# Fitting a nanobody to the strand of a cupin barrel

A tryptophan sits in a β-strand near the start of this target, with two arginines just before it and a serine and two valines just after. The target is a Cupin 2 conserved barrel domain-containing protein from Actinomycetes, and the binder is a nanobody. All structures and binding outcomes here are computed, not measured.

Target sequence: MDARRVRRWSVVLQPGEALDYVAADWADTLVVVTRGELELECRSGRRARFAAGAVLAPAAIPVRRLLNPGPEPLMLSAVARRPHR

Starting nanobody: QVQLQESGGGLVQPGSSLRLSCAASGFTFSKYGMHWVRQAPGKGPEWVSIIDPNSLLINYATSVKGRFSISRDNPSKTLYLQMNSLRPEDSAVYYCARAKRKYILYPGDLDGIDYRGQGTQVTVSS

Here is the predicted structure of the unmutated complex.
């Protein structure tokens, strides 16, 4: 795949902060937890935690929001493919 | 109404320092990543630097790394750029700019910006 068609971004959340999940923002996206602990809250109310080093595809999970449940900053790195024009 | 007002530009000699400020209003400043972007006459915009809402992720264009320092003060809703060892090629209008979405950082990506100010002129000449 052409690397010029890749979009990169990051998320930084302090302890207790949360980010609402917007499906369009995370389509075709791989996410790496680079620091701290990520908690995903699913639409069912169930929750899952991922430590630093974890790799996930949020679009494959019925995510409602992303949370930092831990005592240190949460950092995520995201890579998504841009649609070919 | 999102407003960004840059100040602190001027005419200086090579090797000088300047500190730019950007006053922000009309949005929750503490929840957005912020950028500096510059534009020299006859050139397209050039991304300069980014800082996350909590000053934990900071990055610079290669051309300014080691000379420029970005910072922010969330209580006063102010973004800063400390520019040291200025060179003639740093001459440009400098813009303060806001990331499109809360908490999301778009390092080096001009398409990740939704608002910028009117700019402040920096001129480095002998």
């Amino acid at each position: 795949m052409d690397a010029r068609r890749v979009r990169r971004w990051s998320v930084v959340l302090q302890p207790g902060e949360a980010l609402d999940y917007v499906a369009a923002d995370w389509a075709d996206t791989l996410v790496v937890v680079t620091r701290g602990e990520l908690e995903l809250e699913c639409r069912s109310g169930r929750r899952a935690r991922f430590a630093a080093g974890a790799v996930l595809a949020p679009a494959a999970i019925p995510v409602r929001r992303l949370l930092n449940p831990g005592p240190e900053p949460l950092m995520l790195s995201a890579v998504a493919r841009r649609p070919h024009r | 109404q999102v407003q960004l007002q840059e100040s602190g530009g001027g005419l200086v000699q090579p090797g000088s320092s300047l500190r730019l400020s950007c006053a922000a209003s009309g949005f929750t400043f503490s929840k957005y990543g912020m950028h500096w972007v510059r534009q020299a006459p006859g050139k397209g915009p050039e991304w300069v630097s980014i800082i996350d809402p909590n000053s934990l992720l900071i990055n610079y264009a290669t051309s300014v790394k080691g000379r420029f320092s970005i910072s922010r003060d969330n209580p006063s809703k102010t973004l800063y750029l400390q520019m040291n060892s200025l060179r003639p090629e740093d001459s440009a209008v400098y813009y303060c700019a806001r990331a499109k979405r809360k908490y999301i950082l778009y390092p080096g990506d001009l398409d990740g910006i939704d608002y910028r100010g009117q700019g402040t002129q920096v001129t480095v000449s002998s």

Numbering is sequential along each chain, without an antibody scheme. In the nanobody's CDR3 loop, I104 and Y106 initially touch that tryptophan, target W9, while R101 forms a salt bridge with target D25. CDR2 covers target V12, Q14, P73 and M75. Each design is built from the best so far, called the reference, and compared with it.

## What does L105H do in CDR3?

Predicted binding is greatly improved. Like leucine, histidine makes a backbone hydrogen bond with target S10, but its packing shifts from S10 to target V12. CDR2 adjusts too: binder N54 gains a hydrogen bond to target Q14, L57 meets target S10, and D52, L56 and L57 leave target V12. A flat, partly polar ring may suit this mixed surface better than a branched hydrocarbon. L105H is carried forward.

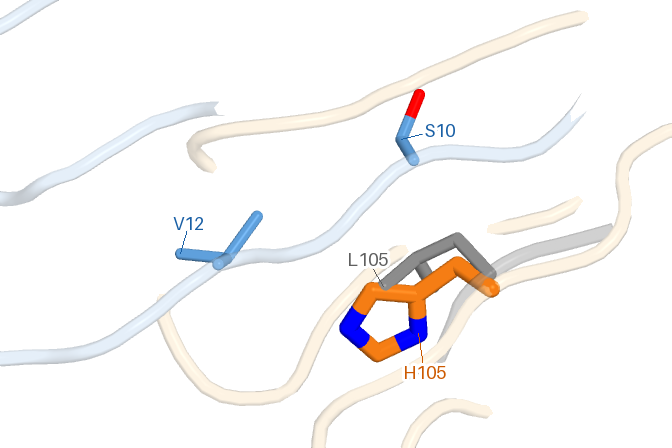
L105H beside target S10 and V12, with the old side chain gray, the new one orange and target residues blue. These views use one predicted model apiece and draw its polar contacts as dashes; some don't hold up in repeat predictions, and the text doesn't count them.

## How does L57N fare in CDR2?

This replacement is predicted to be strongly deleterious. Leucine rests against target S10 and M75, whereas asparagine offers only a hydrogen bond to S10. Binder L56 regains target V12, but Y103 loses its backbone bond to that valine and H105 loses its packing there. The new polar contact apparently cannot repay these losses.

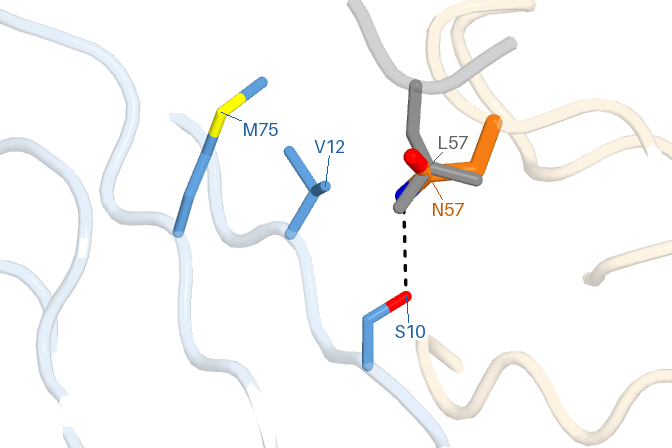
L57N with target S10, V12 and M75.

## What happens when R101S/D109N removes two charges?

The design is expected to be a weaker binder. In the reference, these CDR3 residues form salt bridges, R101 with target D25 and D109 with target R7. Neither neutral replacement keeps a steady contact, and binder Y106 also leaves target R7. Charge pairing probably matters here, though the two contributions cannot be separated.

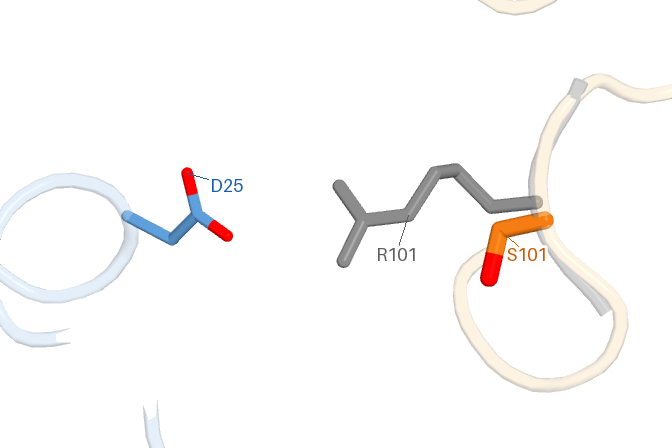
R101S near target D25.

## What comes of K31D/H105L?

Predicted binding is sharply reduced, and the nanobody cannot be placed reliably on the target. K31, in CDR1, has no lasting target contact in the reference. Restoring leucine at 105 undoes the earlier large gain and could suffice to explain the result, although the charge reversal may contribute.

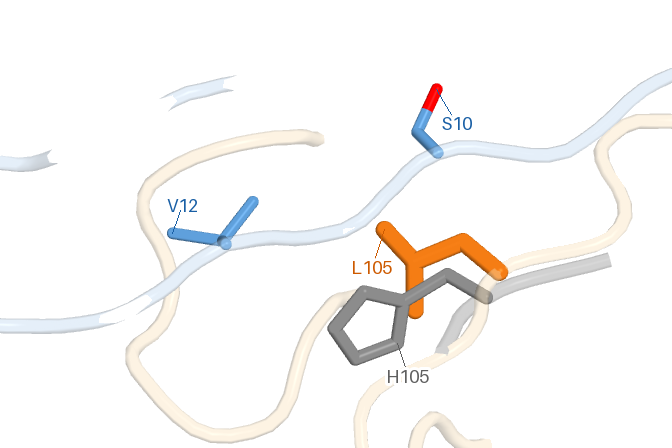
H105L with target S10 and V12.

## How does Y103F/H105L compare?

This pair is computed to be highly unfavorable, with no dependable binding geometry. Binder Y103 lies against target L13, E17 and L19, and phenylalanine keeps its ring while dropping the hydroxyl. Because H105 is removed too, the design says little about that hydroxyl.

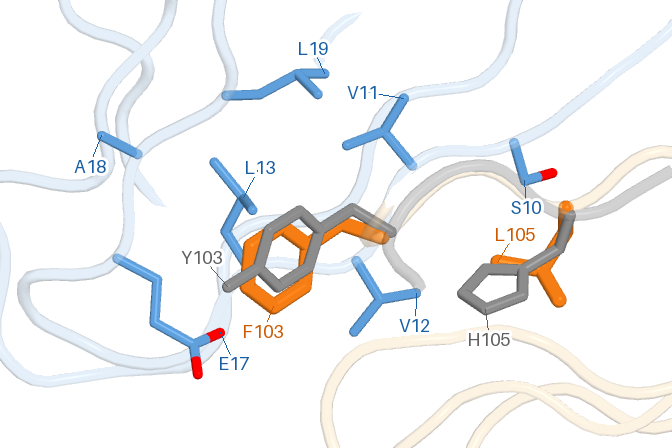
Y103F/H105L along target S10 to L13 and E17 to L19.

## What do the new charges of L57E/Y103R bring?

They are predicted to be beneficial. Arginine at 103 keeps tyrosine's backbone bond to target V12 and its contact with target L13. It gives up target L19 but forms a salt bridge with target E17, which tyrosine only touched.

Glutamate at 57 retains leucine's contacts with target S10 and M75 and adds V12, perhaps because it reaches farther than asparagine. Elsewhere, binder P107 meets target W9, and N54 loses its packing against target Q14. Both replacements enter the reference and share the credit.

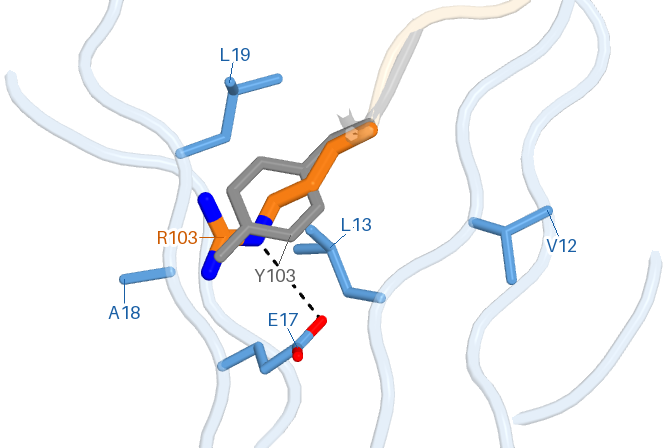
Y103R among target V12, L13, E17 and L19.

## What if E57D/R101K changes the shapes of two charged residues?

The design is expected to be a much weaker binder, and its position on the target is uncertain. Aspartate is one carbon shorter than the glutamate that spans target S10, V12 and M75. Lysine lacks the broad guanidinium group that arginine presents to target D25. Either could be responsible, but preserving charge seems insufficient.

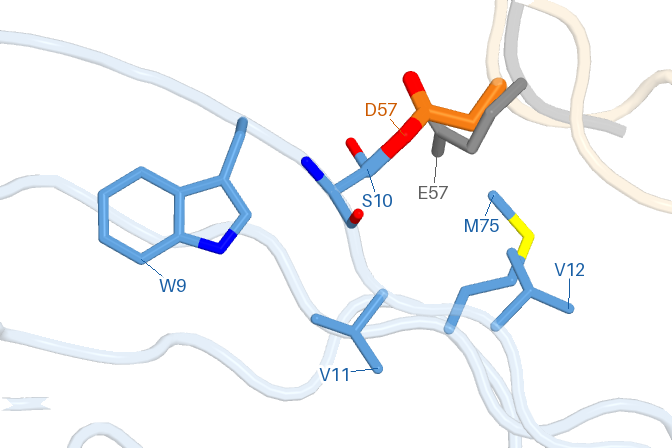
E57D near target S10, V12 and M75.

## What does P107Q do farther along CDR3?

It is expected to hurt considerably. Proline touches target W9 but has no backbone NH to donate. Glutamine makes a backbone hydrogen bond with target R8, yet loses the tryptophan contact. Binder N54 also loses its hydrogen bond to target Q14, and E57 leaves target V12. The added backbone bond seems not to offset these losses.

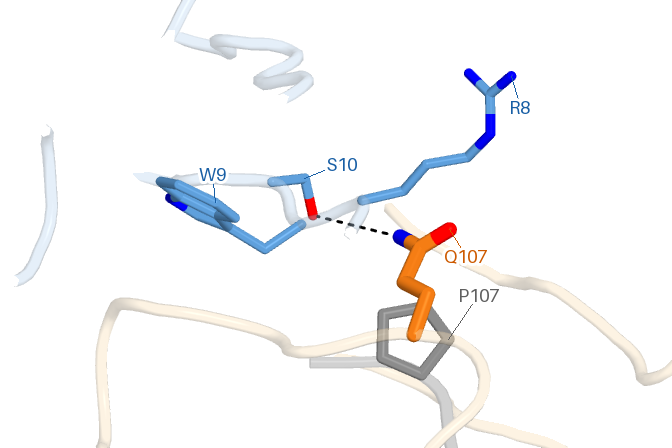
P107Q beside target R8, W9 and S10.

## How does R103H/I104R turn out?

The pair is predicted to be strongly deleterious, and no trustworthy complex emerges. Histidine is shorter than arginine and mostly neutral, so it is unlikely to preserve the salt bridge to target E17. Arginine at 104 brings a charge where isoleucine touches the hydrophobic target residues W9 and L19. Both are plausible causes.

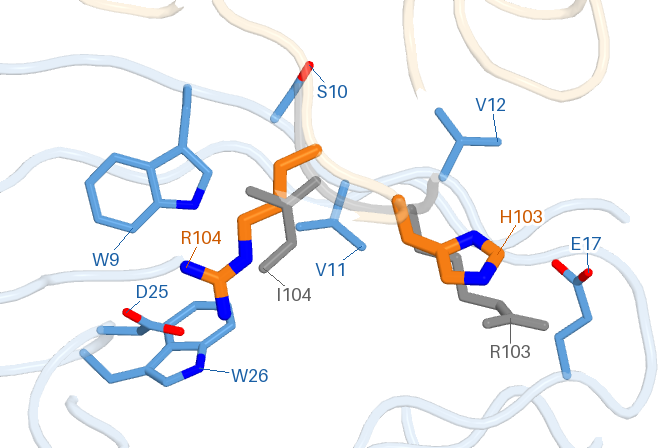
R103H/I104R with target W9, V12, E17 and D25.

## What is the effect of P107I/I113L?

Predicted binding is improved. Isoleucine at 107 makes the same backbone bond to target R8 as glutamine does, while also lying against R8 and W9. This suggests that the position rewards backbone pairing combined with nonpolar packing. Binder residue 113 has no steady target contact before or after, though an indirect effect remains possible.

Binder R103 trades its backbone bond with target V12 for a hydrogen bond to the target A18 backbone and contact with L19. In CDR2, L56 picks up target V12 as E57 leaves V12 and M75. Both replacements are kept.

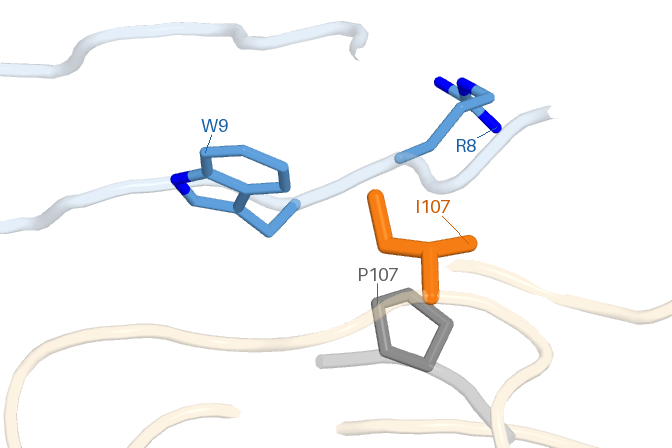
P107I with target R8 and W9.

## Where does R103L/I107D lead?

It is computed to be very unfavorable, leaving the binding arrangement unresolved. Leucine cannot reproduce arginine's salt bridge to target E17 or its side-chain hydrogen bonding. Aspartate might seem a match for target R8, but it removes the hydrocarbon surface that isoleucine presents to target W9. Either loss could account for the result.

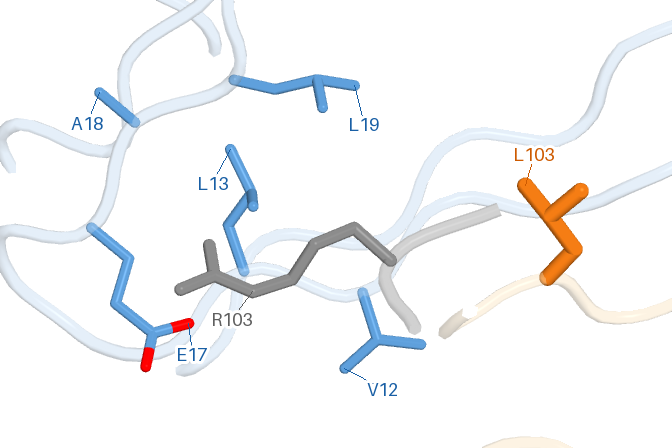
R103L, laid onto the reference's pose, near target L13, E17, A18 and L19.

## What follows from R103E/Y106W?

Predicted binding is greatly reduced. Glutamate at 103 makes a backbone bond with target V12 and touches L13 and L19, but the salt bridge is gone and a negative charge now sits near target E17. Tryptophan at 106 contacts target R7 and W9, as tyrosine does. That makes the charge reversal the likelier cause, although binder L56, E57 and I104 also lose interactions.

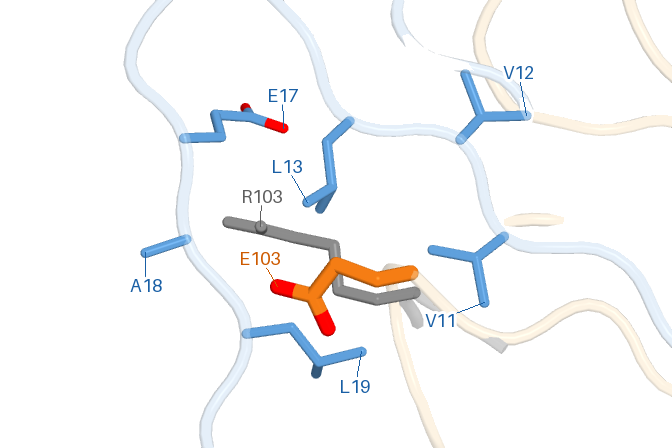
R103E among target V12, L13, E17 and L19.

## How does R101N/H105L perform?

This design is expected to be a far weaker binder. The short, neutral asparagine loses the salt bridge to target D25. Leucine at 105 keeps the backbone bond to target S10 and contact with V12, but loses its packing against S10. CDR2 gains some contacts and sheds others, apparently without making up the difference.

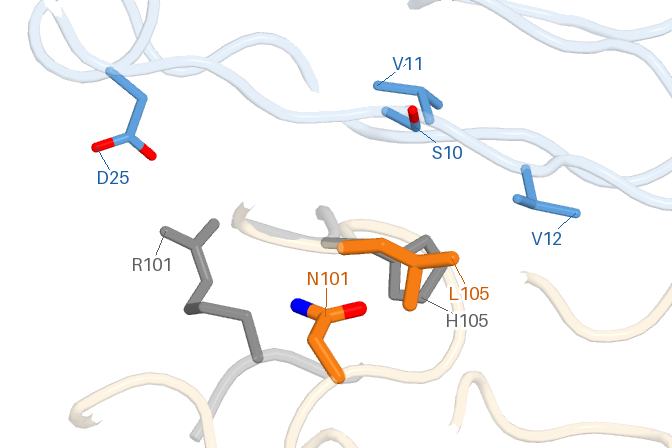
R101N/H105L with target S10, V12 and D25.

## What about R101K/H105L?

It is predicted to be strongly deleterious. Lysine does preserve the salt bridge to target D25, and leucine keeps the backbone bond to target S10, though it leaves V12. Binder R103 loses its bond to target A18, while D109 gains a salt bridge to target R82. Given the first design, losing histidine is a likely cause, but lysine is not cleared.

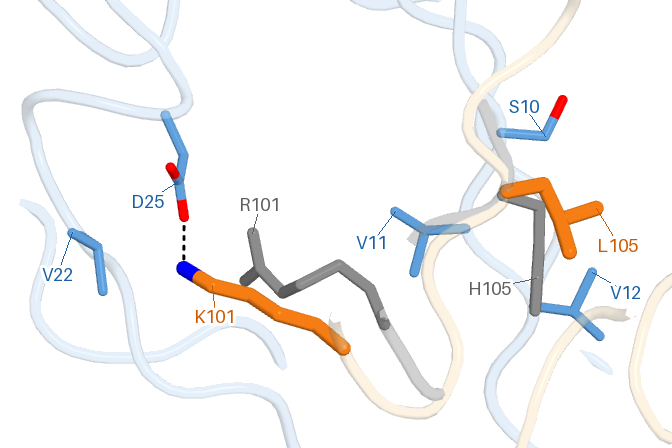
R101K/H105L near target S10, V12, V22 and D25.

## What does D52T/L56W do to CDR2?

The pair is expected to hurt substantially. Threonine settles against target V12, which aspartate only grazes. Tryptophan keeps leucine's contacts with target P73 and M75 but loses V12, and binder E57 loses its hydrogen bond to target S10. The large ring may fit poorly, but CDR3 gains polar interactions, so the contacts do not clearly explain a drop this big.

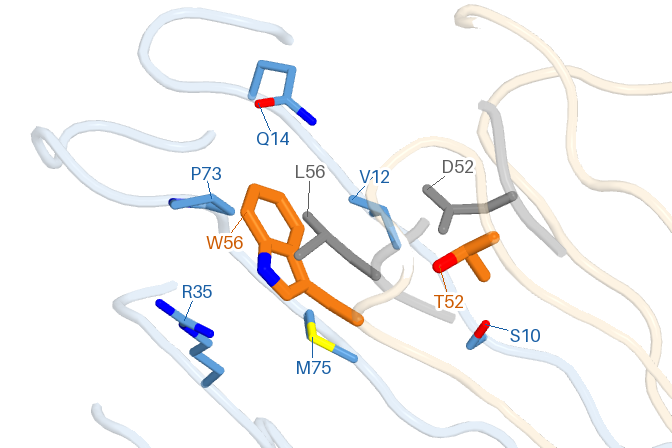
D52T/L56W with target V12, Q14, P73 and M75.

## What changes when Y106Q swaps a ring for an amide?

Predicted binding is reduced. Tyrosine lies against target R7 and W9, whereas glutamine only brushes R7, R8 and W9. Binder L56, R103 and I104 also lose contacts, although R103 gains packing against target E17. A broad aromatic face probably suits the flat arginine and tryptophan groups better than a flexible amide does.

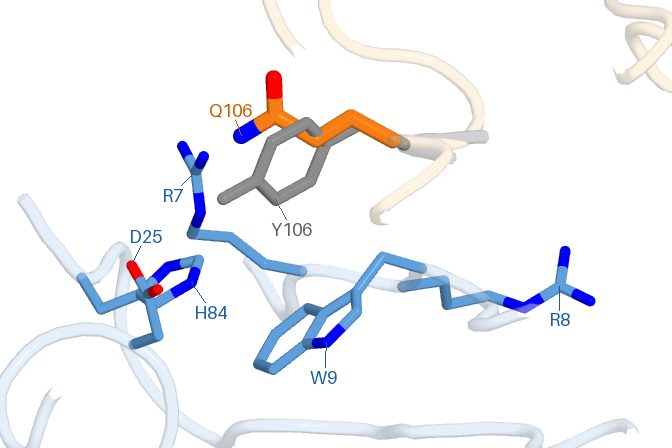
Y106Q beside target R7, R8 and W9.

## How does K31E/I104L fare?

This pair is computed to be favorable and becomes the reference. Leucine at 104 keeps isoleucine's contacts with target W9 and D25 but drops L19, and binder H105 leaves target V12. Residue 31 in CDR1 still has no steady partner. The contacts do not explain the gain, which might reflect leucine's different branching or longer-range electrostatics.

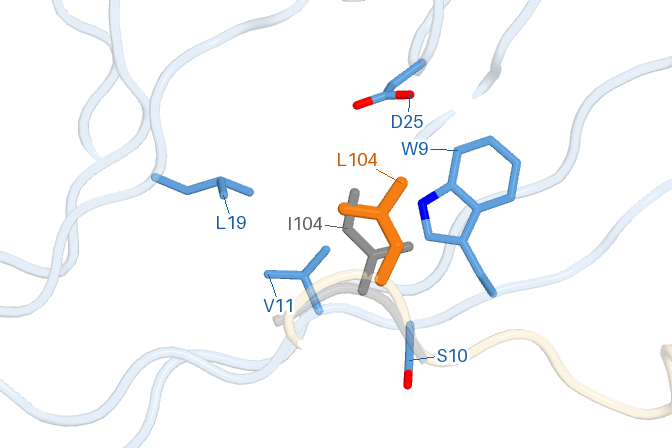
I104L with target W9, L19 and D25.

## What is the result of L56I/L104K?

The design is expected to be a much weaker binder, and its placement is unreliable. Isoleucine moves the branch point of a side chain that fits against target V12, P73 and M75. Lysine at 104 could in principle pair with target D25, but it also puts a charge beside target W9. The result echoes the design containing I104R, though neither isolates position 104.

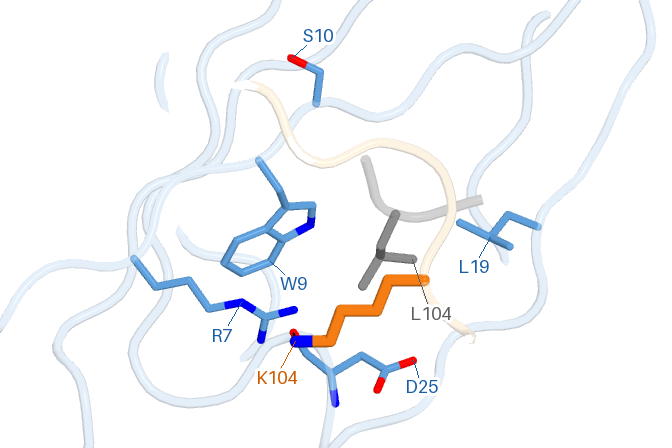
L104K near target R7, W9, L19 and D25.

## The design with K31E/L57E/Y103R/I104L/L105H/P107I/I113L

The best design overall carries these seven replacements. Its predicted binding is greatly improved over the start, and its interface is modelled with confidence.

Final nanobody: QVQLQESGGGLVQPGSSLRLSCAASGFTFSEYGMHWVRQAPGKGPEWVSIIDPNSLEINYATSVKGRFSISRDNPSKTLYLQMNSLRPEDSAVYYCARAKRKRLHYIGDLDGLDYRGQGTQVTVSS

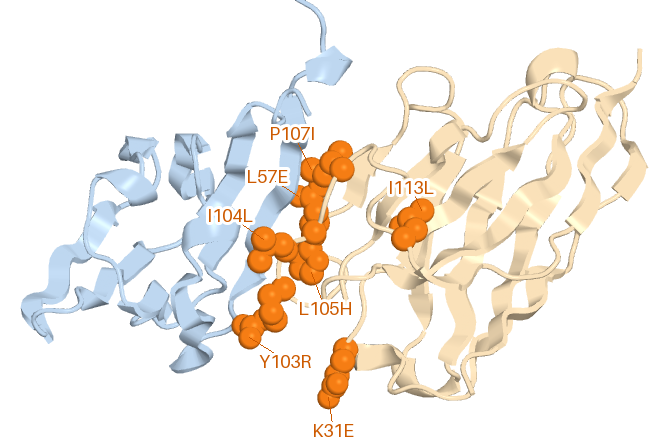
The whole final complex, with the target pale blue, the binder pale orange and side chains that differ from the start as orange spheres.

## What this target wants from a binder

The predictions favor a CDR3 that runs along the target strand, with backbone hydrogen bonds from binder 105 to target S10 and from binder 107 to target R8. Histidine at 105 is the best-supported choice, since it brings a large predicted gain on its own. Around target W9, the favored binder side chains are aliphatic at 104 and 107 and aromatic at 106.

Complementary charges flank this core: binder R101 pairs with target D25, R103 with target E17, and D109 with target R7 and R82. In CDR2, L56 covers target V12, P73 and M75, while N54 and E57 form hydrogen bonds with target Q14 and S10, respectively.

Single replacements argue against leucine at 105, asparagine at 57 and glutamine at 106 or 107. With less certainty, because the changes come in pairs, the predictions also disfavor a positive charge at 104, aspartate at 57 or 107, a bulkier or differently branched residue at 56, and giving up either arginine at 101 or 103.